The target is a protein containing a phospholipase/carboxylesterase/thioesterase domain, and the sequence used here may cover only that domain. The binder was a minibinder of 68 residues.

Target sequence: MPGTPPTSATFKSHTVIPPKTDSPANVLLLLHSIGDGPENFANLARNLNLPETTCISLCAPNNLPFGLPGYQWGEDVVFQGQDLSLDVKFAKAGFKTLKTVVEKLIADGWKPREIFFFGWGQGAICVFDYLCREGTEWTGMTSEFGGVVSIGGIIGSEVKTVVTDVAKKSNTPVVVCGGRNGLLTARAADRVKSFFKDVQVVKWDREGDGMMNDAKEALPVMQFFSRRLLSRKGVPEGFSELEA

Starting binder sequence: MIRNKDWFNSDLSNEEAEELAEEKLEELREKYPDLDDDELMEKIIEILDEEGNWLLFMRVFNRLFLER

Computed backbone of the complex, before any changes:
Amino acid sequence: MPGTPPTSATFKSHTVIPPKTDSPANVLLLLHSIGDGPENFANLARNLNLPETTCISLCAPNNLPFGLPGYQWGEDVVFQGQDLSLDVKFAKAGFKTLKTVVEKLIADGWKPREIFFFGWGQGAICVFDYLCREGTEWTGMTSEFGGVVSIGGIIGSEVKTVVTDVAKKSNTPVVVCGGRNGLLTARAADRVKSFFKDVQVVKWDREGDGMMNDAKEALPVMQFFSRRLLSRKGVPEGFSELEA
Amino acid sequence: MIRNKDWFNSDLSNEEAEELAEEKLEELREKYPDLDDDELMEKIIEILDEEGNWLLFMRVFNRLFLER
């Protein structure tokens, strides 16, 4: 039983990209990086053209200071040299924004397995904050979500949780991507593996953690979607098979 | 910072990209009848350049692996 697809009226600030089908099997949440907004990732969602998938490009909750354009998931802006830092302190607002969207989808009949995350930079850090935060009433780690794609993200410093029991690691599959000299160090990747049972680490042979430079860098992300996205095409009523 | 790569925009319309993806796949299957879909995808990556082809790459991938 698929959930009720969200529409442009479901969320005040987030952009919904409807699927090509009336009965989509998946929802993809896209979280932009610091200084961006929902418009670019709405275009990415249209370009991805994932079958049977409703996409939602979230708008981060906070403005940047001093009239700087764009939004952020955190409350403080830290400059590293002349560039904005992705290692920001998350306030309750970024976590609450994502939690509210996920709770609305679940209330509308979506199962966690049908919900996917795509985060870039600070957006990816927000996804991990949501999934890994100690003491949260929302049990992101105990649910199996469809999957997480993280571009240049890490589990941030505000996550204090330590997972010592392998049985308590999340079943949500994760692909984490980054280049040289970015946030996704070997230690950062090991930390993700300490929270999640199924982690693919993609390290690009180029500087920085920015979005994919070419088709070769994108291929692992698209292969991840191929393995995890659900399909209802050709599946008889009452059967839920994974396409793979 | 935001737009160093053309992931968010394309020179092609969605209709143009779908049409080219179908044509390219037919061409490659005829040229390489013994390659499986993974090997075909690698050929396609070798052929496509970074510019103006992101939408085509994604449409070809979707046809091979997501829309089966």
């Amino acid at each position: 039983m698929p959930g009720t697809p969200p529409t442009s009226a479901t969320f005040k600030s987030h952009t919904v990209i409807p699927p090509k089908t009336d009965s989509p099997a998946n929802v993809l949440l896209l979280l932009h990086s610091i200084g961006d907004g929902p418009e670019n990732f709405a275009n990415l969602a249209r370009n991805l053209n994932l079958p049977e998938t409703t996409c939602i490009s979230l708008c981060a909750p906070n403005n940047l200071p001093f009239g700087l354009p764009g939004y952020q998931w955190g409350e403080d802006v830290v400059f590293q040299g002349q560039d904005l830092s992705l290692d920001v302190k998350f306030a309750k607002a970024g976590f609450k924004t994502l939690k509210t969207v996920v709770e609305k989808l679940i209330a509308d009949g979506w199962k966690p397995r049908e919900i996917f995350f795509f985060g870039w930079g600070q957006g990816a850090i927000c996804v991990f904050d949501y999934l890994c935060r100690e003491g949260t009433e929302w049990t992101g780690m105990t649910s199996e979500f469809g999957g997480v794609v993280s571009i240049g993200g890490i589990i941030g410093s505000e996550v204090k949780t330590v997972v010592t029991d392998v049985a308590k690691k999340s079943n949500t599959p994760v692909v984490v991507c980054g280049g040289r000299n970015g946030l996704l160090t070997a230690r950062a990747a090991d930390r993700v593996k300490s929270f999640f049972k199924d982690v693919q680490v993609v390290k690009w042979d180029r500087e920085g953690d920015g979005m994919m430079n070419d088709a070769k860098e994108a291929l692992p992300v698209m292969q991840f979607f191929s393995r995890r996205l659900l399909s209802r095409k050709g599946v008889p009523e009452g059967f839920s098979e994974l396409e793979a | 910072m935001i737009r160093n790569k053309d992931w968010f925009n394309s020179d092609l319309s969605n209709e143009e990209a779908e049409e080219l993806a179908e044509e390219k796949l037919e061409e490659l299957r005829e040229k390489y009848p013994d390659l499986d879909d993974d090997e075909l995808m690698e050929k396609i990556i070798e052929i496509l350049d970074e510019e103006g082809n992101w939408l085509l790459f994604m449409r070809v991938f979707n046809r091979l692996f997501l829309e089966r």

The site spanned two stretches of the target. One ran from N40 to P51, where a helix mixing asparagines with hydrophobic residues gave way to a loop. The other ran from M211 to S226, passing from a loop into a helix bearing A215, A218, L219 and M222. The starting binder met these with W7 and F8 in its N-terminal loop, I45 in its second helix, and a series of residues from W54 to L66 in its third.

All structures here were computed, and every effect on binding reflects a prediction model's judgment of the interface rather than a measurement. Each trial altered the running best and was compared with it.

Trial 1 made the change W54L, and the model found this design more likely to bind. In the binder's third helix, the tryptophan had spread across target N213, D214, A215 and A218, whereas the leucine rested only against D214. The binder's N-terminal loop also rearranged. Its W7 gave up hydrogen bonds to target N47 and M212, while I2 reached target G70, R3 made a backbone hydrogen bond with target N40, and K5 formed a salt bridge with target D36. A less bulky side chain may have let the binder settle differently, although the contacts do not establish the cause. W54L was carried forward.

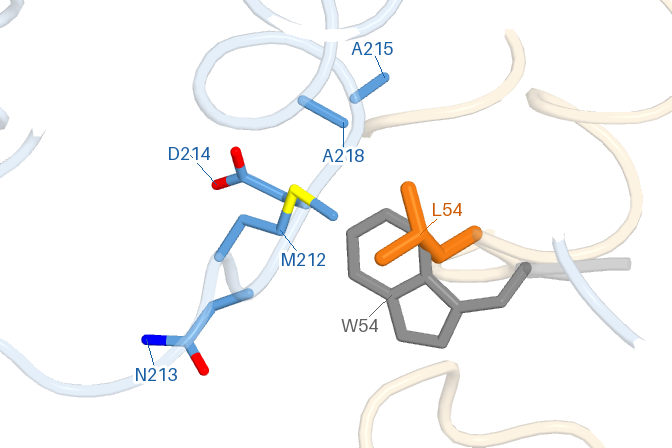
W54L beside target M212, N213, D214, A215 and A218, with the old side chain in gray, the new one in orange and the target's residues in blue. Each close-up shows one of several predicted models, with close polar atoms joined by dashes; the text follows the consensus of the predictions, so the two can differ.

Trial 2 tested F65G, which left the design far less likely to bind, by the model. The phenylalanine, in the third helix, had only grazed target S226, yet with glycine the model could not place the binder reliably. Glycine has no side chain and tends to destabilize helices, so the damage may have been to the binder's own structure. F65 stayed.

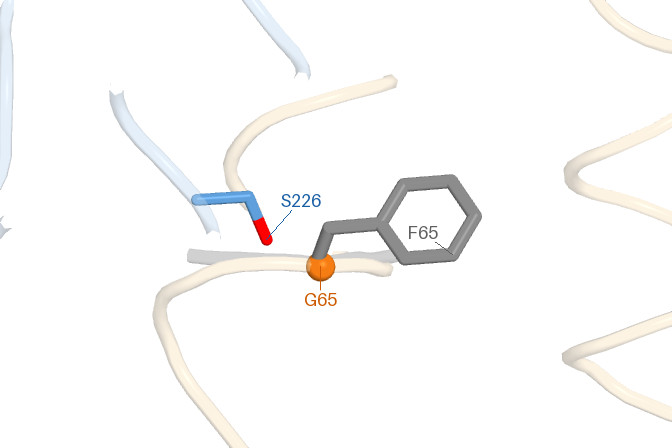
F65G near target S226.

Trial 3 combined E18K/F61D, and predicted binding became far less likely. In the binder's first helix, E18 had hydrogen-bonded to target N49, while in the third, F61 had lain against target L219, M222, Q223 and S226. The variant had no dependable docked position. Putting a charged aspartate on that largely hydrophobic patch was a plausible cause, but the charge reversal at position 18 could also have contributed. Neither change was kept.

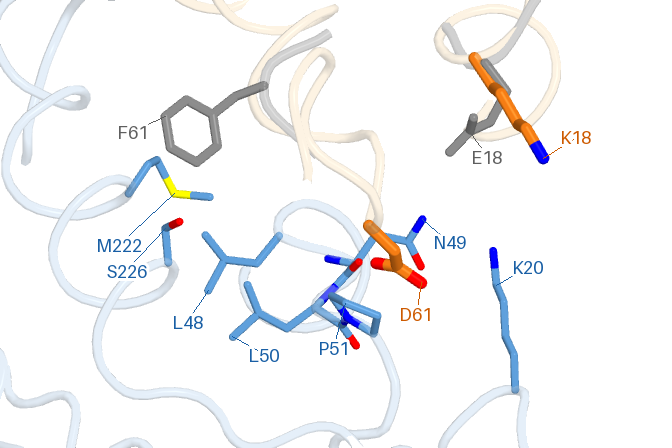
E18K/F61D laid onto the earlier design's pose, with target K20, L48, N49, L50, P51, M222 and S226.

With E46D in trial 4, the design was about as likely to bind as the running best, by the model. The glutamate, in the second helix, had made no lasting contact with the target, and the shorter aspartate only brushed target K216. Opposite charges were close, but no salt bridge appeared. The running best kept E46.

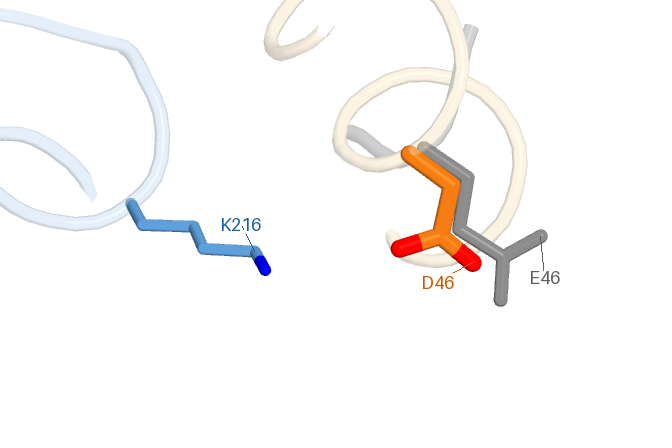
E46D near target K216.

Trial 5 paired I45M/L54F, a combination the model rated less likely to bind. Methionine kept the isoleucine's contacts with target A215 and L219 and added K216, while phenylalanine touched target N213 as well as D214. In the binder's loop, W7 recovered its hydrogen bonds to target N47 and M212, but I2 and R3 lost their holds. Returning a ring to position 54 may have partly undone trial 1, though the methionine's share could not be separated. Both changes were dropped, despite their wider reach.

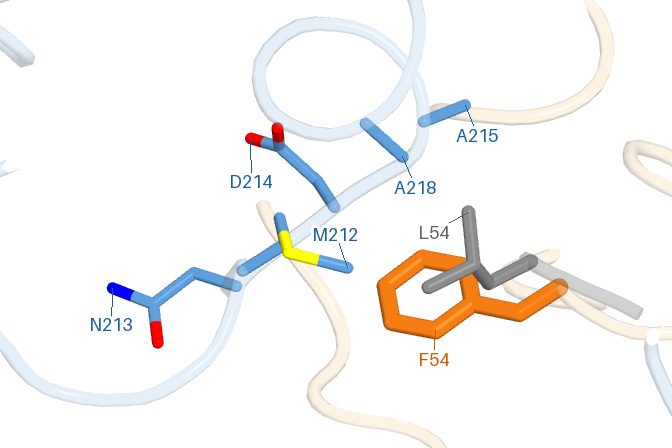
L54F with target M212, N213, D214, A215 and A218.

Trial 6 introduced N4R, and the predicted likelihood of binding stayed much the same. Asparagine and arginine alike only skimmed target N40 from the N-terminal loop, so the added length and positive charge found no evident partner. The change was not adopted.

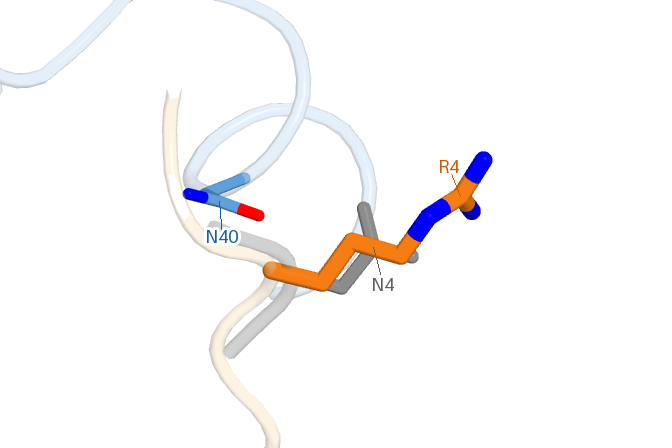
N4R near target N40.

Trial 7 put N4D at the same position, and the model again saw little difference. The aspartate also just grazed target N40, and elsewhere binder F57 picked up a contact with target M222. With neutral, positive and negative side chains faring alike, position 4 appeared to contribute little. N4 remained.

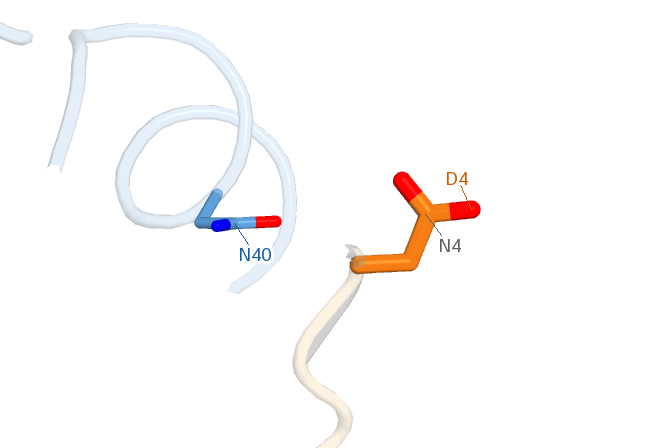
N4D near target N40.

In trial 8, R3L made the design less likely to bind, according to the model. The backbone hydrogen bond from position 3 to target N40 faded to a glancing touch. Binder I2 left target D36 and G70, and K5 lost its salt bridge to D36, although W7 regained its bonds to target N47 and M212. Leucine has the same backbone groups as arginine, so the effect was probably indirect, through the way the loop lay. R3 was retained.

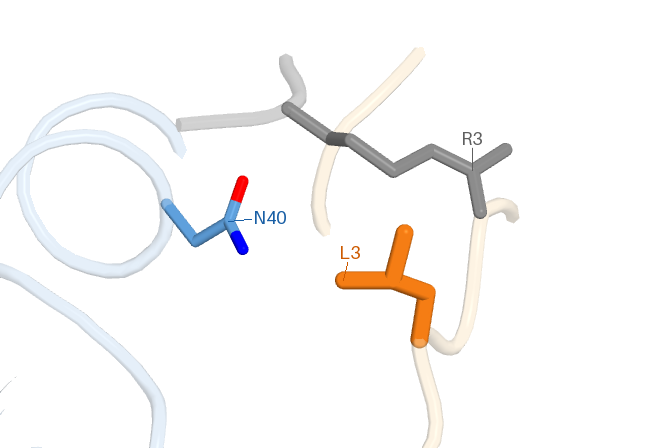
R3L near target N40, with the old binder laid onto the new pose.

Trial 9 brought together W7L/M58V, and the model judged the result more likely to bind. The tryptophan had covered target N40, F41, L44 and M211, while the leucine made a backbone hydrogen bond with target N47. Neighboring binder F8 took over the contacts with N40, F41 and M211, and I2 and R3 let go of the target. In the third helix, valine touched target L48 and M222 just as methionine had. The smaller residue at position 7 may have made room for F8, but neither change was tested alone, so the credit belonged to the pair. Both joined the running best.

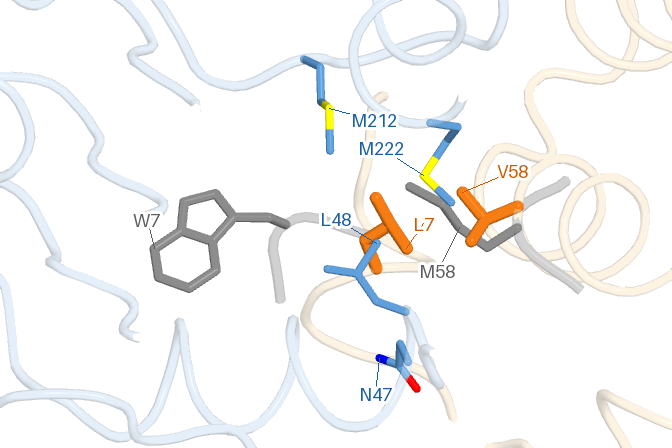
W7L/M58V with target N47, L48, M212 and M222, with the old binder laid onto the new pose.

Trial 10 tried L54H, which lowered the predicted likelihood of binding. In the running best, the leucine now touched target N213 and D214, and histidine kept only D214. A polar ring might seem a good neighbor for an aspartate, but no hydrogen bond or salt bridge formed. The result suggested that a moderately sized aliphatic side chain suited this spot better than a ring, and L54 stayed.

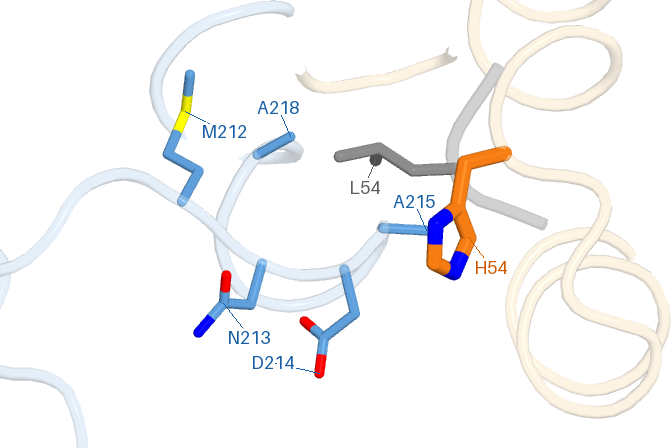
L54H with target M212, N213, D214, A215 and A218.

Trial 11 made L48A in the binder's second helix, giving a design that was more likely to bind, by the model. The leucine had had no regular contact with the target, and the alanine came only lightly against target A215. Nearby, binder F57 gained a contact with target M222, and I45 lost one with target K216. Removing bulk may have let the helices sit more comfortably. However, the same F57 contact had appeared without benefit in trial 7, so the contacts did not fully explain the gain. L48A was carried forward.

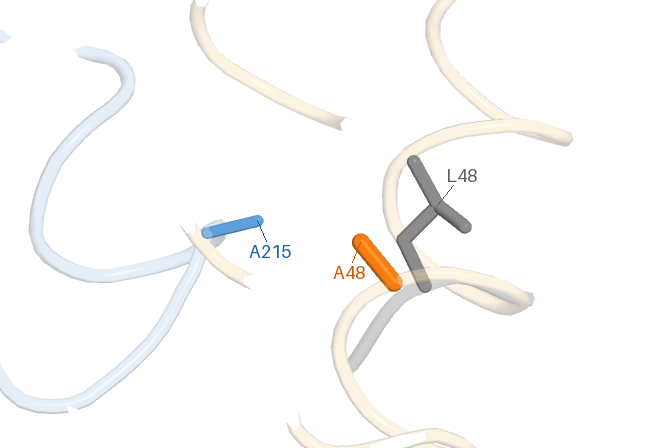
L48A near target A215.

Trial 12 applied K5D/N62H, and binding became less likely in the model's view. Position 5 had no stable target contact before or after. In the third helix, N62 had hydrogen-bonded to the backbone of target L48 and N49, while histidine kept only the bond to N49 and leaned against target P51. Binder E18 gained a salt bridge with target K20, but N14 lost its hydrogen bond to target N49 and E67 left P51. Asparagine's compact amide probably matched this stretch of backbone better, though an effect of K5D could not be excluded. The pair was discarded.

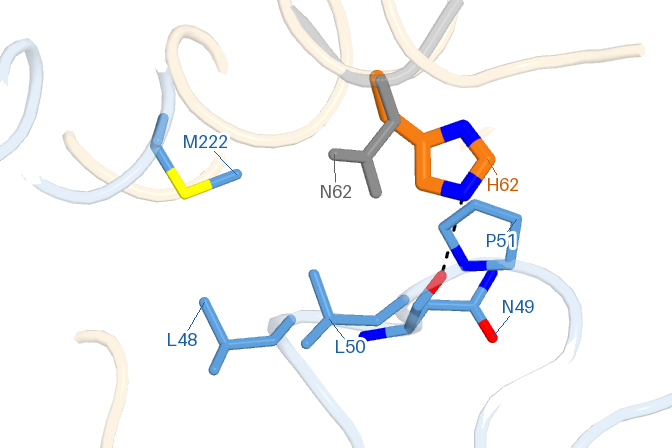
N62H with target L48, N49, L50, P51 and M222.

After F57P/F61Y in trial 13, the design was far less likely to bind, by the model. F57 had spanned target A215, A218, L219 and M222, of which proline reached only A215. Tyrosine preserved the contacts of F61 with target L219, M222, Q223 and S226. Binder N14 also lost its bond to target N49, and binder D49 lost its hold on target A215 and K216. Proline was the likelier culprit, since it removed a broad hydrophobic surface and tends to disrupt helices, but the tyrosine was not tested separately. Both phenylalanines stayed.

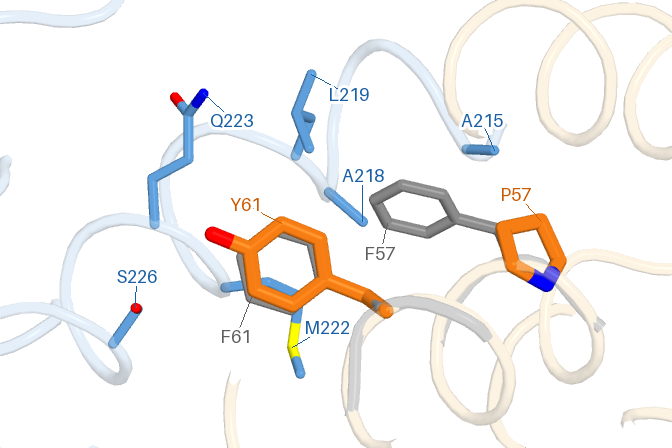
F57P/F61Y with target A215, A218, L219, M222, Q223 and S226.

Trial 14 joined I45D/L54M, and the model considered the variant far less likely to bind. Where isoleucine had sat against target A215 and L219, aspartate made only faint contact. Methionine kept target D214 and added A215. Farther away, binder L7 lost its backbone bond to target N47, and F8 came off target N40 and F41. A charge facing hydrophobic residues offered a reasonable explanation, although the methionine may have played a part. Neither change was adopted.

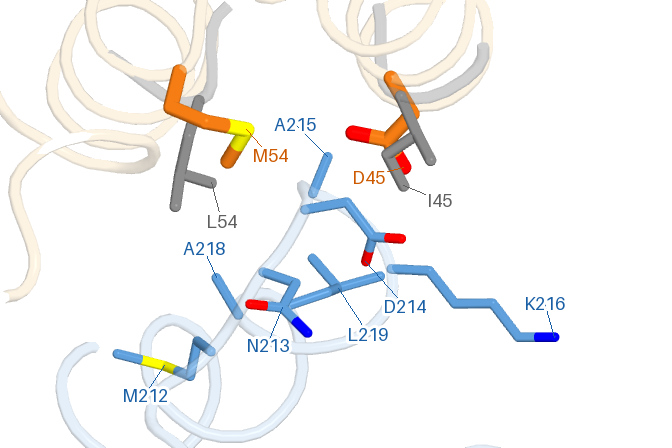
I45D/L54M with target M212, N213, D214, A215, K216, A218 and L219.

Trial 15 tested F57K, which made predicted binding far less likely. The aromatic ring had covered target A215, A218, L219 and M222, and with lysine in its place the model found no convincing arrangement for the complex. That hydrophobic surface probably could not accommodate a charged group. As a lone change, this showed directly that position 57 mattered, in keeping with trial 13. F57 was retained.

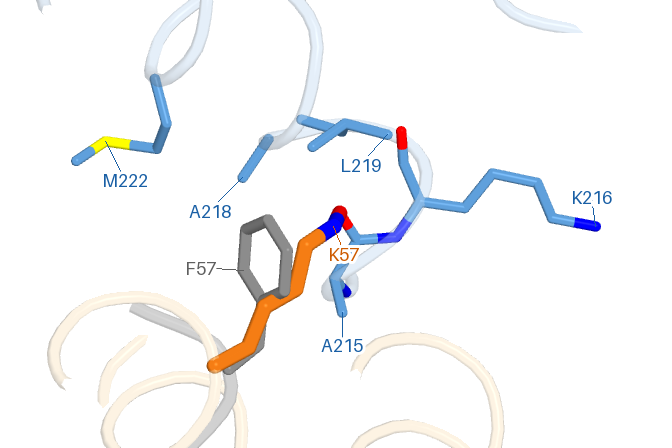
F57K with target A215, K216, A218, L219 and M222.

The best design overall was the one from trial 11, carrying W7L/L48A/W54L/M58V. By the model, it was far more likely to bind than the starting design, and its interface was predicted with confidence.

Final binder sequence: MIRNKDLFNSDLSNEEAEELAEEKLEELREKYPDLDDDELMEKIIEIADEEGNLLLFVRVFNRLFLER

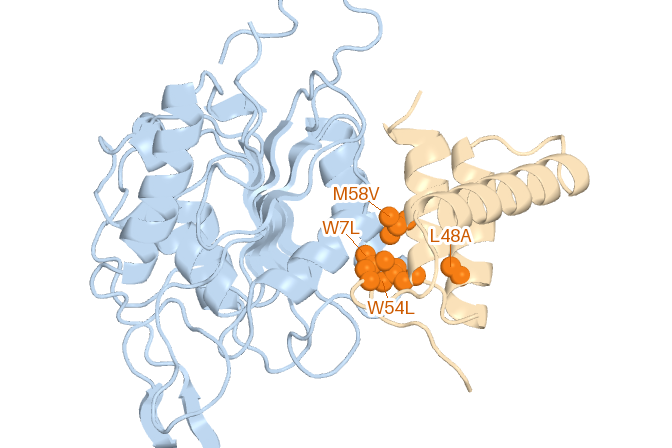
The whole final complex, with the target in pale blue, the binder in pale orange and the side chains that differ from the start as orange spheres.

For this target, the predictions favored a hydrophobic face against the helix running from A215 to S226, supplied by binder F57 and F61 and flanked by aliphatic I45 and V58. Binder F8 provided another aromatic contact, at target N40, F41, L44 and M211. Around target R46 to N49, the favored design used hydrogen bonds: binder R59 and N62 engaged the backbone, N14 and E18 bonded to N49, and the backbone of L7 bonded to N47.

Around these anchors, the predictions favored smaller side chains, namely leucine at binder position 54, alanine at 48, and leucine at 7 together with valine at 58. Positions 4 and 46 were indifferent to the changes tried. The features to avoid were lysine at 57 and glycine at 65 and, less severely, a ring at 54 or leucine at 3. Aspartate at 45 or 61, proline at 57 and histidine at 62 also looked unfavorable, though each was tested only alongside another change.